# Reading a nanobody interface one replacement at a time

The target is a bacterial Ig domain-containing protein, possibly shown here as only one domain of a longer chain. The surface that the binder covers is a patchwork: greasy side chains lie close to charged ones of both signs, and stretches of exposed backbone run between them. A binder here has to cover the greasy parts while answering the charges around them.

Target sequence: MARFPTLGPGDKVRDKHLPDRLTEESLDSSYAPVSRAAKNPDEIAVGAITRSANGAATGFSVVWDDGATGVFVGTESTTTPGAIDSYTVTHVLGGVTTTYTQPALTRNASGAVTARPAMTVS

Three stretches of the target make up this surface. The first is a loop region from K12 to R21, with charged residues on either side of V13 and L18. The second runs from E43 to I49 and includes I44 and V46. The third is formed by strands and a turn between S61 and T69, where V63 and W64 are followed by the acidic pair D65 and D66.

The binder is a nanobody, a single antibody domain that makes most of its contacts through three loops, CDR1, CDR2 and CDR3. Residues are numbered sequentially along each chain, not by an antibody scheme.

Starting nanobody: DVQLVESGGGLVQPGGSLRLSCAASESLIRSYNMAWYRQGPGEQRELVAVITIGGSTFYADSVKGRFTISRDNAKNMVYLLMSNLRPEDTAVYYCNRFRRGPWGQGTQVTVSS

A model of the two together, with the target as the first chain:
Amino acid sequence: MARFPTLGPGDKVRDKHLPDRLTEESLDSSYAPVSRAAKNPDEIAVGAITRSANGAATGFSVVWDDGATGVFVGTESTTTPGAIDSYTVTHVLGGVTTTYTQPALTRNASGAVTARPAMTVS
Amino acid sequence: DVQLVESGGGLVQPGGSLRLSCAASESLIRSYNMAWYRQGPGEQRELVAVITIGGSTFYADSVKGRFTISRDNAKNMVYLLMSNLRPEDTAVYYCNRFRRGPWGQGTQVTVSS
Repeated sequence: MARFPTLGPGDKVRDKHLPDRLTEESLDSSYAPVSRAAKNPDEIAVGAITRSANGAATGFSVVWDDGATGVFVGTESTTTPGAIDSYTVTHVLGGVTTTYTQPALTRNASGAVTARPAMTVS
Repeated sequence: DVQLVESGGGLVQPGGSLRLSCAASESLIRSYNMAWYRQGPGEQRELVAVITIGGSTFYADSVKGRFTISRDNAKNMVYLLMSNLRPEDTAVYYCNRFRRGPWGQGTQVTVSS
């Protein structure tokens, strides 16, 4: 069965020689929500937030959409007090732990982020 | 297509108890982390309690030790048992998936002598 999706900004152009293996809906429903939440862990935070003297959120519990639980641990910037430079957030489901790591951000002299290294998964 | 119906609210004296109920579709109850929220007059809606798919629970500090969230997947129900109620617990209470909308009508809880 052939499908011809409506193209918009950012949409992939589908080659008719490819099988119906990747639809936008299929990828989003099974893949993107966990990795997107790992990039925005404050959206899944629950309970109390541990803060540094400068107000940086250095620790909190998380609840993932699939029912997994986990812990966020942030490392405060040494050059931009109150900012988080790197973090980990864990995904624990069925006794299996997956760790998402945001490596340290690159900042300019005013403290603004100029690069965000890709997340690693372990 | 998601139906969430909150009930069990009412007028109660300080120190009293109420149990709120949330009727939802089977797929919502079994498949999602569920939560109770509340919104007081002129306030933003705030998270009260979460129960995960696996049954782990989390509570706002303001209600910890007084409120208990539970779920009954067989009956497609989520509950909030509220004990030792205080005037500051007065709000419209909403049930939903954790961090999801849309919102139902809610159920009013009023704590007043």

Every structure and every ranking below was computed; nothing here has been tested at the bench. For the starting design, the model did not settle on a reliable placement against the target, so its contacts cannot be read. Each variant was built from the best design so far and compared with it.

## 1. I53Y

I53 sits in CDR2 of the binder. With no trustworthy placement for the starting design, what it touched is unknown. The replacement exchanged a compact, greasy side chain for a larger aromatic one with a polar hydroxyl.

The variant ranked worse, so I53 stayed. The placement of Y53 was just as uncertain, and no contact explains the result. The extra bulk or the added polarity may have been unwelcome.

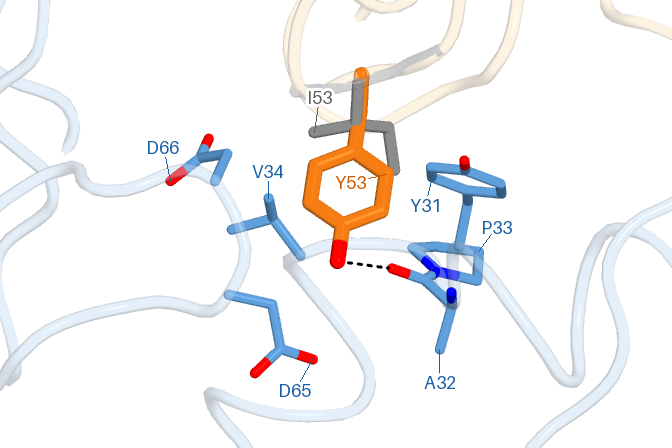
Close-up of I53Y, with the old side chain in gray, the new one in orange and target residues Y31, A32, P33, V34, D65 and D66 in blue. The close-ups each come from a single predicted structure, whose polar contacts are dashed; the discussion ignores those that don't recur across predictions.

## 2. I53L

The same CDR2 position was tried with leucine, which is as greasy as isoleucine and about the same size but branches differently. The old residue's contacts were still unreadable.

This variant was also predicted to be worse than the best design so far, which remained the starting design. L53 had no dependable placement either. Since leucine keeps the greasy character, side-chain shape may matter here, though the model shows no contact to confirm it.

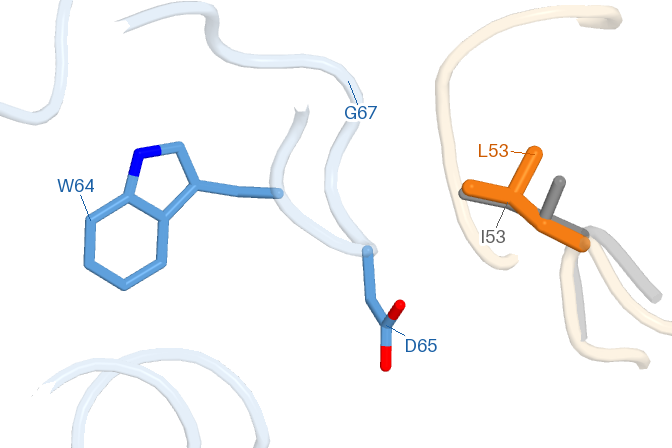
Close-up of I53L, with target residues W64, D65 and G67 drawn.

## 3. Y32H + G55D

Two replacements came together. Y32, in CDR1, gave up a large aromatic ring for the smaller, more polar histidine. G55, in CDR2, gained a negatively charged side chain in place of none. Neither old residue had a contact that could be read.

The pair ranked better, and both replacements were carried forward. Yet neither H32 nor D55 held a lasting contact with the target. The contacts therefore don't explain the gain, and nothing here shows which replacement was responsible.

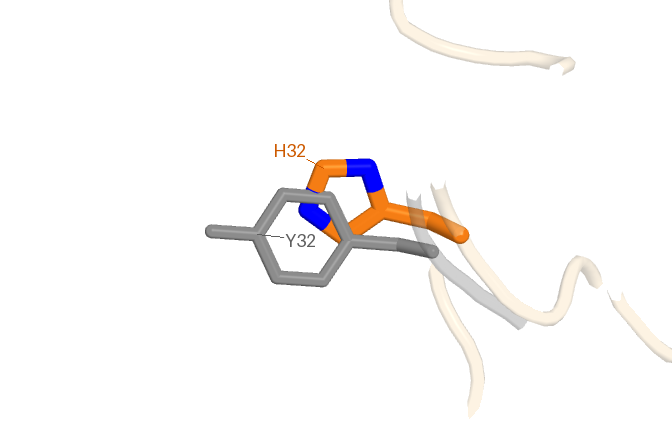
Close-up of Y32H, with no target residue close enough to be drawn.

## 4. T52S + G101L

In the best design so far, T52 in CDR2 rested against the target's V63, while G101 in CDR3 had no lasting contact. Serine keeps threonine's hydroxyl but loses a methyl group. Leucine gives position 101 a sizeable greasy side chain where there was none.

The modelled interface improved by a large margin, and both replacements were kept. S52 made only light contact with V63, G67 and T69, while L101 lay against E24. The whole binder also shifted: its L47 now met V46, D61 met A48 and F98 met I44, while I53 lost its contact with D66 and R99 its packing against E43. The new contact from L101 may have helped, but the two replacements were not separated.

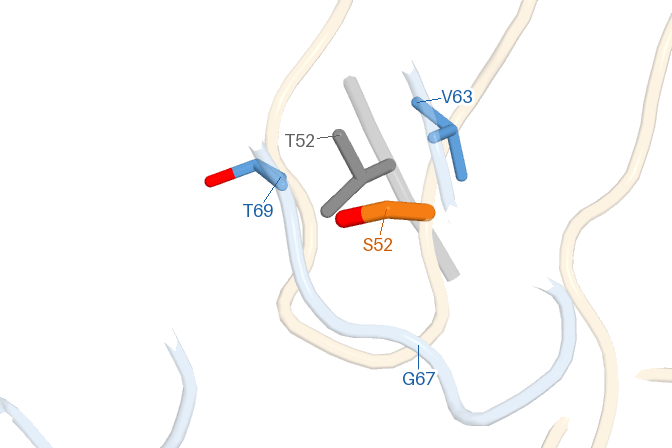
Close-up of T52S, with target residues V63, G67 and T69 drawn.

## 5. F58Y

F58, in CDR2, was one of the binder's busiest residues, covering V46, S61, V63 and T69 of the target. Tyrosine keeps the aromatic ring and adds a hydroxyl.

The variant ranked worse, and F58 was retained. Y58 still met V46, S61 and V63 but no longer T69, and the binder's position moved. A likely reason is that the added polar group suits this mostly greasy contact less well.

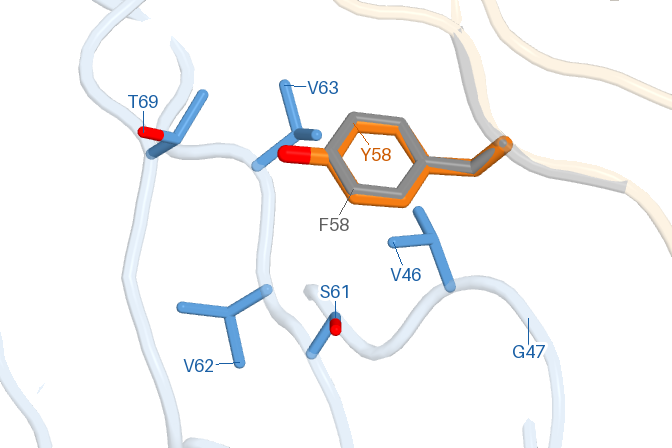
Close-up of F58Y, with target residues V46, G47, S61, V62, V63 and T69 drawn.

## 6. S52G

S52, which arrived with the fourth variant, made only light contact with the target's V63, G67 and T69. Glycine removes its side chain altogether.

Despite those modest contacts, this replacement was predicted to be highly damaging, and S52 stayed. The model no longer gave a trustworthy placement, so G52's contacts are unknown. Glycine also makes the backbone more flexible, which may have unsettled CDR2; the lost contacts alone seem too slight to account for the drop.

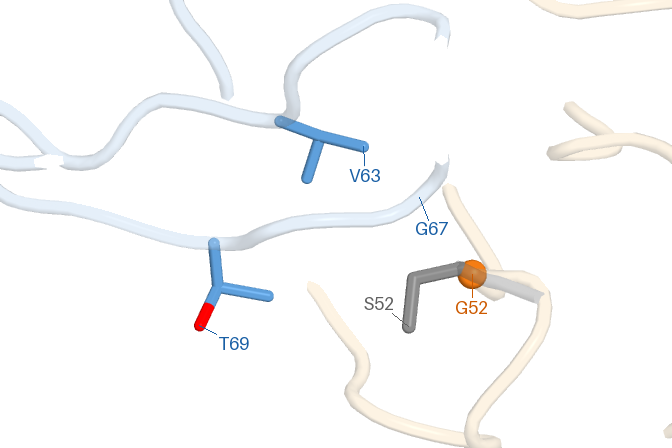
Close-up of S52G, with target residues V63, G67 and T69 drawn.

## 7. L101A

L101, in CDR3, lay against the target's E24. Alanine is also nonpolar but much smaller.

The variant ranked worse, so leucine was kept. A101 just grazed E24 and D28. Elsewhere, the binder's R99 gained packing against E43, but that did not make up the difference. The simplest inference is that alanine is too short to cover the surface leucine had covered.

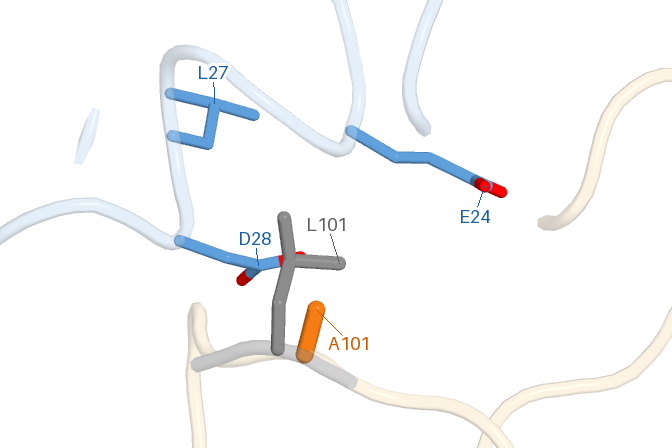
Close-up of L101A, with target residues E24, L27 and D28 drawn.

## 8. N33V

N33, in CDR1, did two jobs: it rested against the target's V63, and its side chain formed a hydrogen bond to the backbone of W64. Valine is similar in size but nonpolar.

The modelled interface deteriorated badly, and N33 remained. V33 had no reliable placement from which to read new contacts. Valine's side chain cannot form a hydrogen bond, so losing the link to W64 is a probable cause.

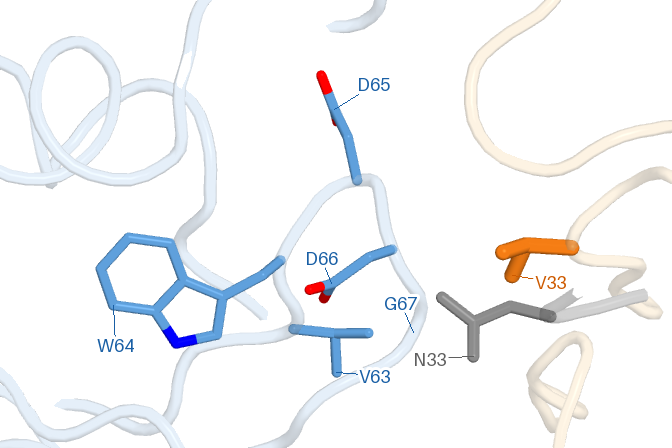
Close-up of N33V, with target residues V63, W64, D65, D66 and G67 drawn.

## 9. R99N

R99, in CDR3, was closely tied to the target. Its positive charge formed salt bridges with E43 and D65, its side chain hydrogen-bonded to the backbone of E43, and it also lay against I44. Asparagine is shorter and uncharged.

The variant ranked far worse, and the arginine stayed in place. The predicted placement became unreliable, so nothing firm can be said about N99's contacts. Asparagine cannot form either salt bridge, which probably weighed heavily beside two acidic target residues.

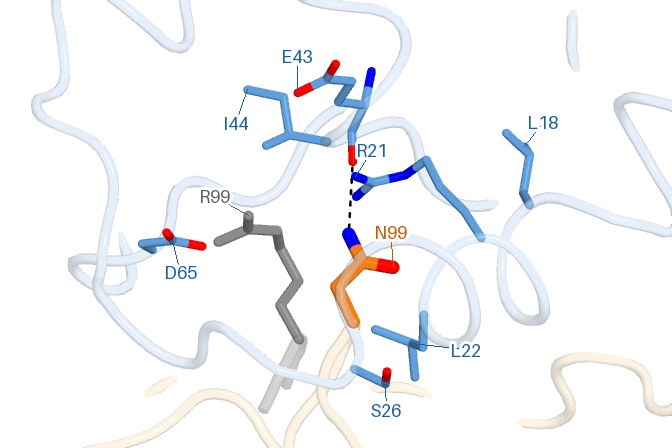
Close-up of R99N, with target residues L18, R21, L22, S26, E43, I44 and D65 drawn.

## 10. N33D + R99H

This variant altered both of those positions at once. N33 still held V63 and the backbone of W64, and R99 still held E43, D65 and I44. Aspartate is close to asparagine in size but negatively charged; histidine is smaller than arginine and mostly uncharged at neutral pH.

The result was a steep predicted loss, and neither replacement was kept. Neither new residue could be placed with confidence. Weaker charge pairing from position 99 is a plausible contributor, but the pair does not show how much each replacement cost.

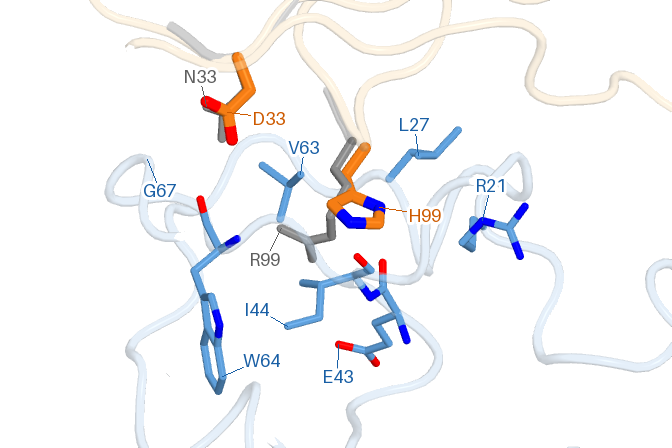
Close-up of N33D and R99H, with target residues R21, L27, E43, I44, V63, W64 and G67 drawn.

## 11. L101F

Position 101 in CDR3 was next given phenylalanine, larger than leucine and aromatic. The leucine it replaced lay against the target's E24.

The variant ranked far worse, and L101 was retained. F101 had only glancing contact with E24, L27 and S29. The binder's H32 gained a contact with Y31, and R99 one with E43, yet neither rescued the ranking. The bulky ring may fit poorly here, although the contacts do not fully explain so large a drop.

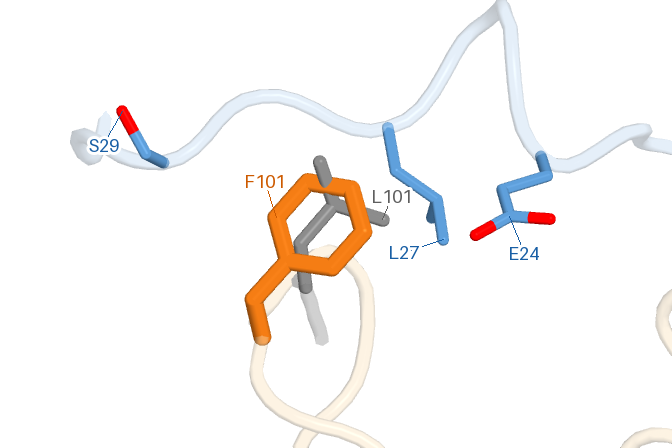
Close-up of L101F, with target residues E24, L27 and S29 drawn.

## 12. R100Y + L101G

These neighbours both sit in CDR3. R100 formed a salt bridge with the target's D65, and L101 lay against E24. Tyrosine replaced the positive charge with a neutral aromatic ring, while glycine removed the leucine side chain.

Together they were predicted to be severely damaging, and the best design so far was unchanged. Neither residue had a dependable new placement. The variant gave up both a charge pairing and a greasy contact, and either loss could have contributed.

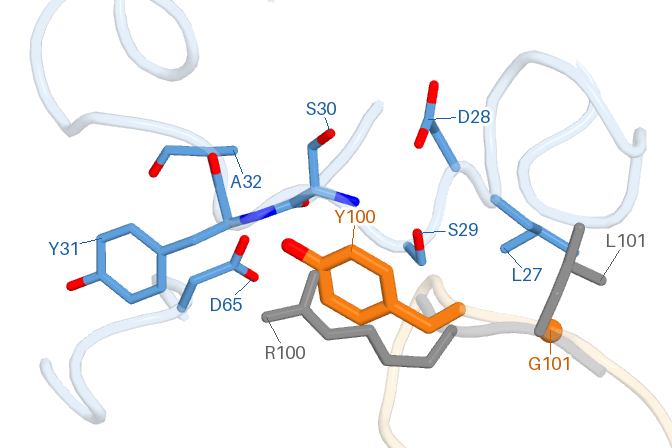
Close-up of R100Y and L101G, with target residues L27, D28, S29, S30, Y31, A32 and D65 drawn.

## 13. S31D + L101G

S31, in CDR1, had no lasting contact with the target, whereas L101 in CDR3 lay against E24. The replacements added a negative charge at the first position and removed the side chain at the second.

This variant ranked far below the best design so far, which kept S31 and L101. D31 and G101 both lacked lasting contacts, and the binder's position shifted. Losing leucine's contact fits the result, but the new charge on D31 may also have played a part.

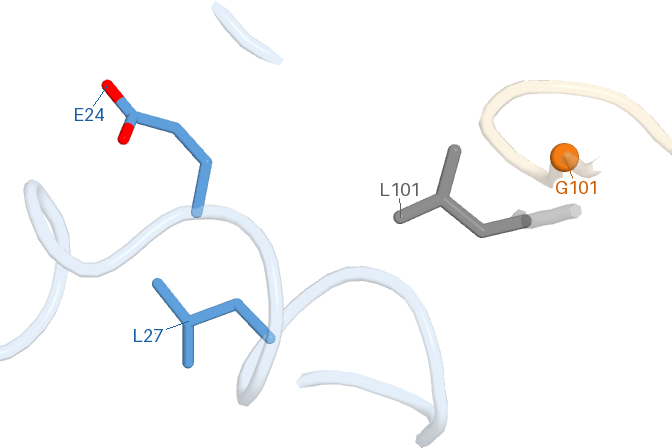
Close-up of L101G, with target residues E24 and L27 drawn.

## 14. R100T + L101F

The same CDR3 pair was altered differently. R100 still had its salt bridge with D65, and L101 its contact with E24. Threonine is short and uncharged; phenylalanine is larger than leucine.

The modelled interface deteriorated sharply, and both original residues stayed. The binder moved, and neither T100 nor F101 made a lasting contact, though the framework residue V2 now met E24. Threonine cannot replace arginine's charge, but L101F had already ranked far worse alone, so the share due to position 100 remains unclear.

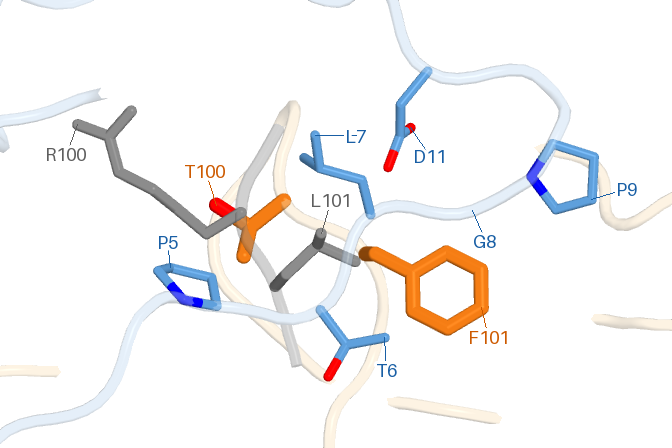
Close-up of R100T and L101F, with target residues P5, T6, L7, G8, P9 and D11 drawn.

## 15. N33D + L101F

This variant joined a CDR1 replacement to one in CDR3. N33 rested against V63 and hydrogen-bonded to the backbone of W64, while L101 lay against E24. The first replacement brought a negative charge, the second a larger aromatic side chain.

It ranked far worse, and neither replacement was carried forward. No reliable placement emerged for D33 or F101. The poor showing of L101F alone could account for much of this, leaving the effect of N33D unresolved.

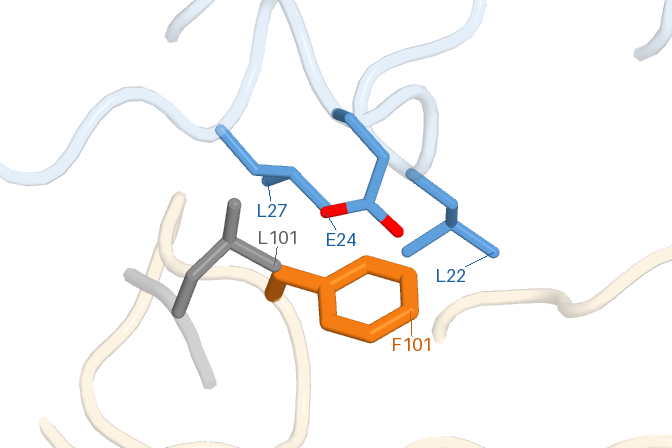
Close-up of L101F, with target residues L22, E24 and L27 drawn.

## 16. Y59P

Y59, in CDR2, only brushed the target's G47 and A48. Proline replaces its large aromatic side chain with a small ring that restricts the backbone.

The variant ranked better, and Y59P was adopted. P59 touched the same two residues just as lightly, so its own contacts don't explain the gain. Other parts of the binder did more: Y37 met L18, S52 rested more firmly against V63, and D61's side chain formed a hydrogen bond to the backbone of I49. Proline's stiffness may have favored this arrangement, but that is only an inference.

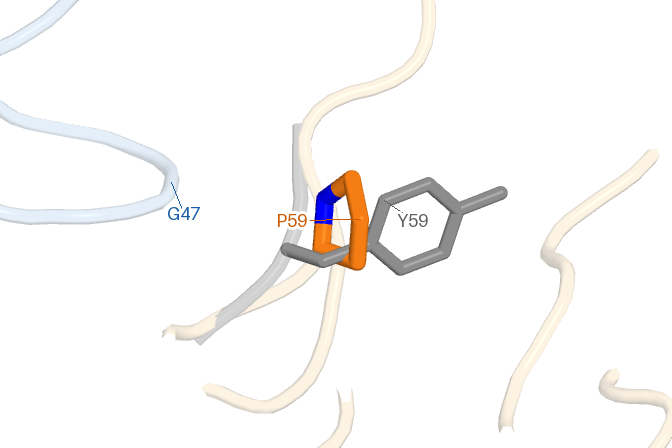
Close-up of Y59P, with target residue G47 drawn.

## The overall best design

The overall best design carries Y32H, T52S, G55D, Y59P and G101L. It ranked far better than the starting nanobody, and the model now places it with confidence.

Final nanobody: DVQLVESGGGLVQPGGSLRLSCAASESLIRSHNMAWYRQGPGEQRELVAVISIGDSTFPADSVKGRFTISRDNAKNMVYLLMSNLRPEDTAVYYCNRFRRLPWGQGTQVTVSS

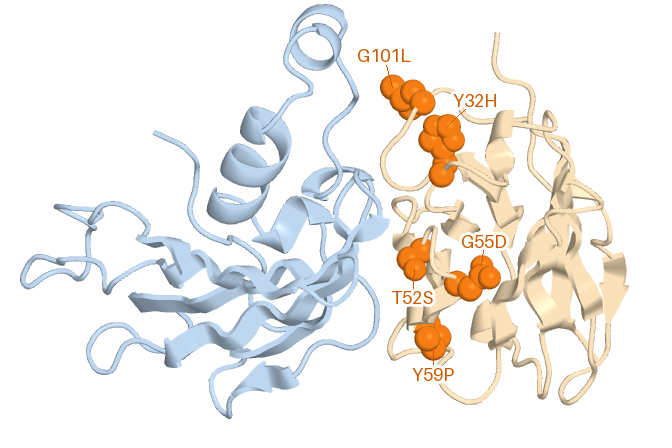
The whole final complex, with the target in pale blue, the binder in pale orange and the side chains that differ from the start as orange spheres.

## What this target wants from a binder

The predictions favor greasy cover over V46, V63 and their neighbours. F58 is central to it, and its plain aromatic ring was preferred to tyrosine. F98 and V50 add to this cover, as does L47, whose backbone also pairs with that of V13. Isoleucine is the favored choice at position 53, where tyrosine and leucine both ranked worse; in the final model it meets G67.

Charge matters around this patch. R99 answers E43 and D65, and losing its positive charge to asparagine was predicted to be very costly. R100 also pairs with D65, but it was never changed alone, so its separate value is uncertain. On the framework, E46 pairs with K12, while R45 meets D15 through its backbone.

Position 33 favors a side chain that can hydrogen-bond to the backbone of W64, as asparagine does. Valine failed there in the predictions, while aspartate was tried only alongside other replacements.

Position 101 favors a mid-sized greasy side chain. Alanine ranked worse and phenylalanine far worse, while glycine did badly in both of its pairings. In the final model, L101 rests against D20 instead of E24, so its exact partner is less certain than the preference for leucine.

In CDR2, keep a small side chain at position 52: serine was strongly preferred to glycine, though serine and threonine were never compared in isolation. Proline is favored at position 59. H32 and D55 are worth keeping as a pair, with their separate effects unknown.

What to avoid, then, is polarity added at position 58, lost charge at position 99, a nonpolar residue at position 33, and a side chain at position 101 that is either too small or too bulky.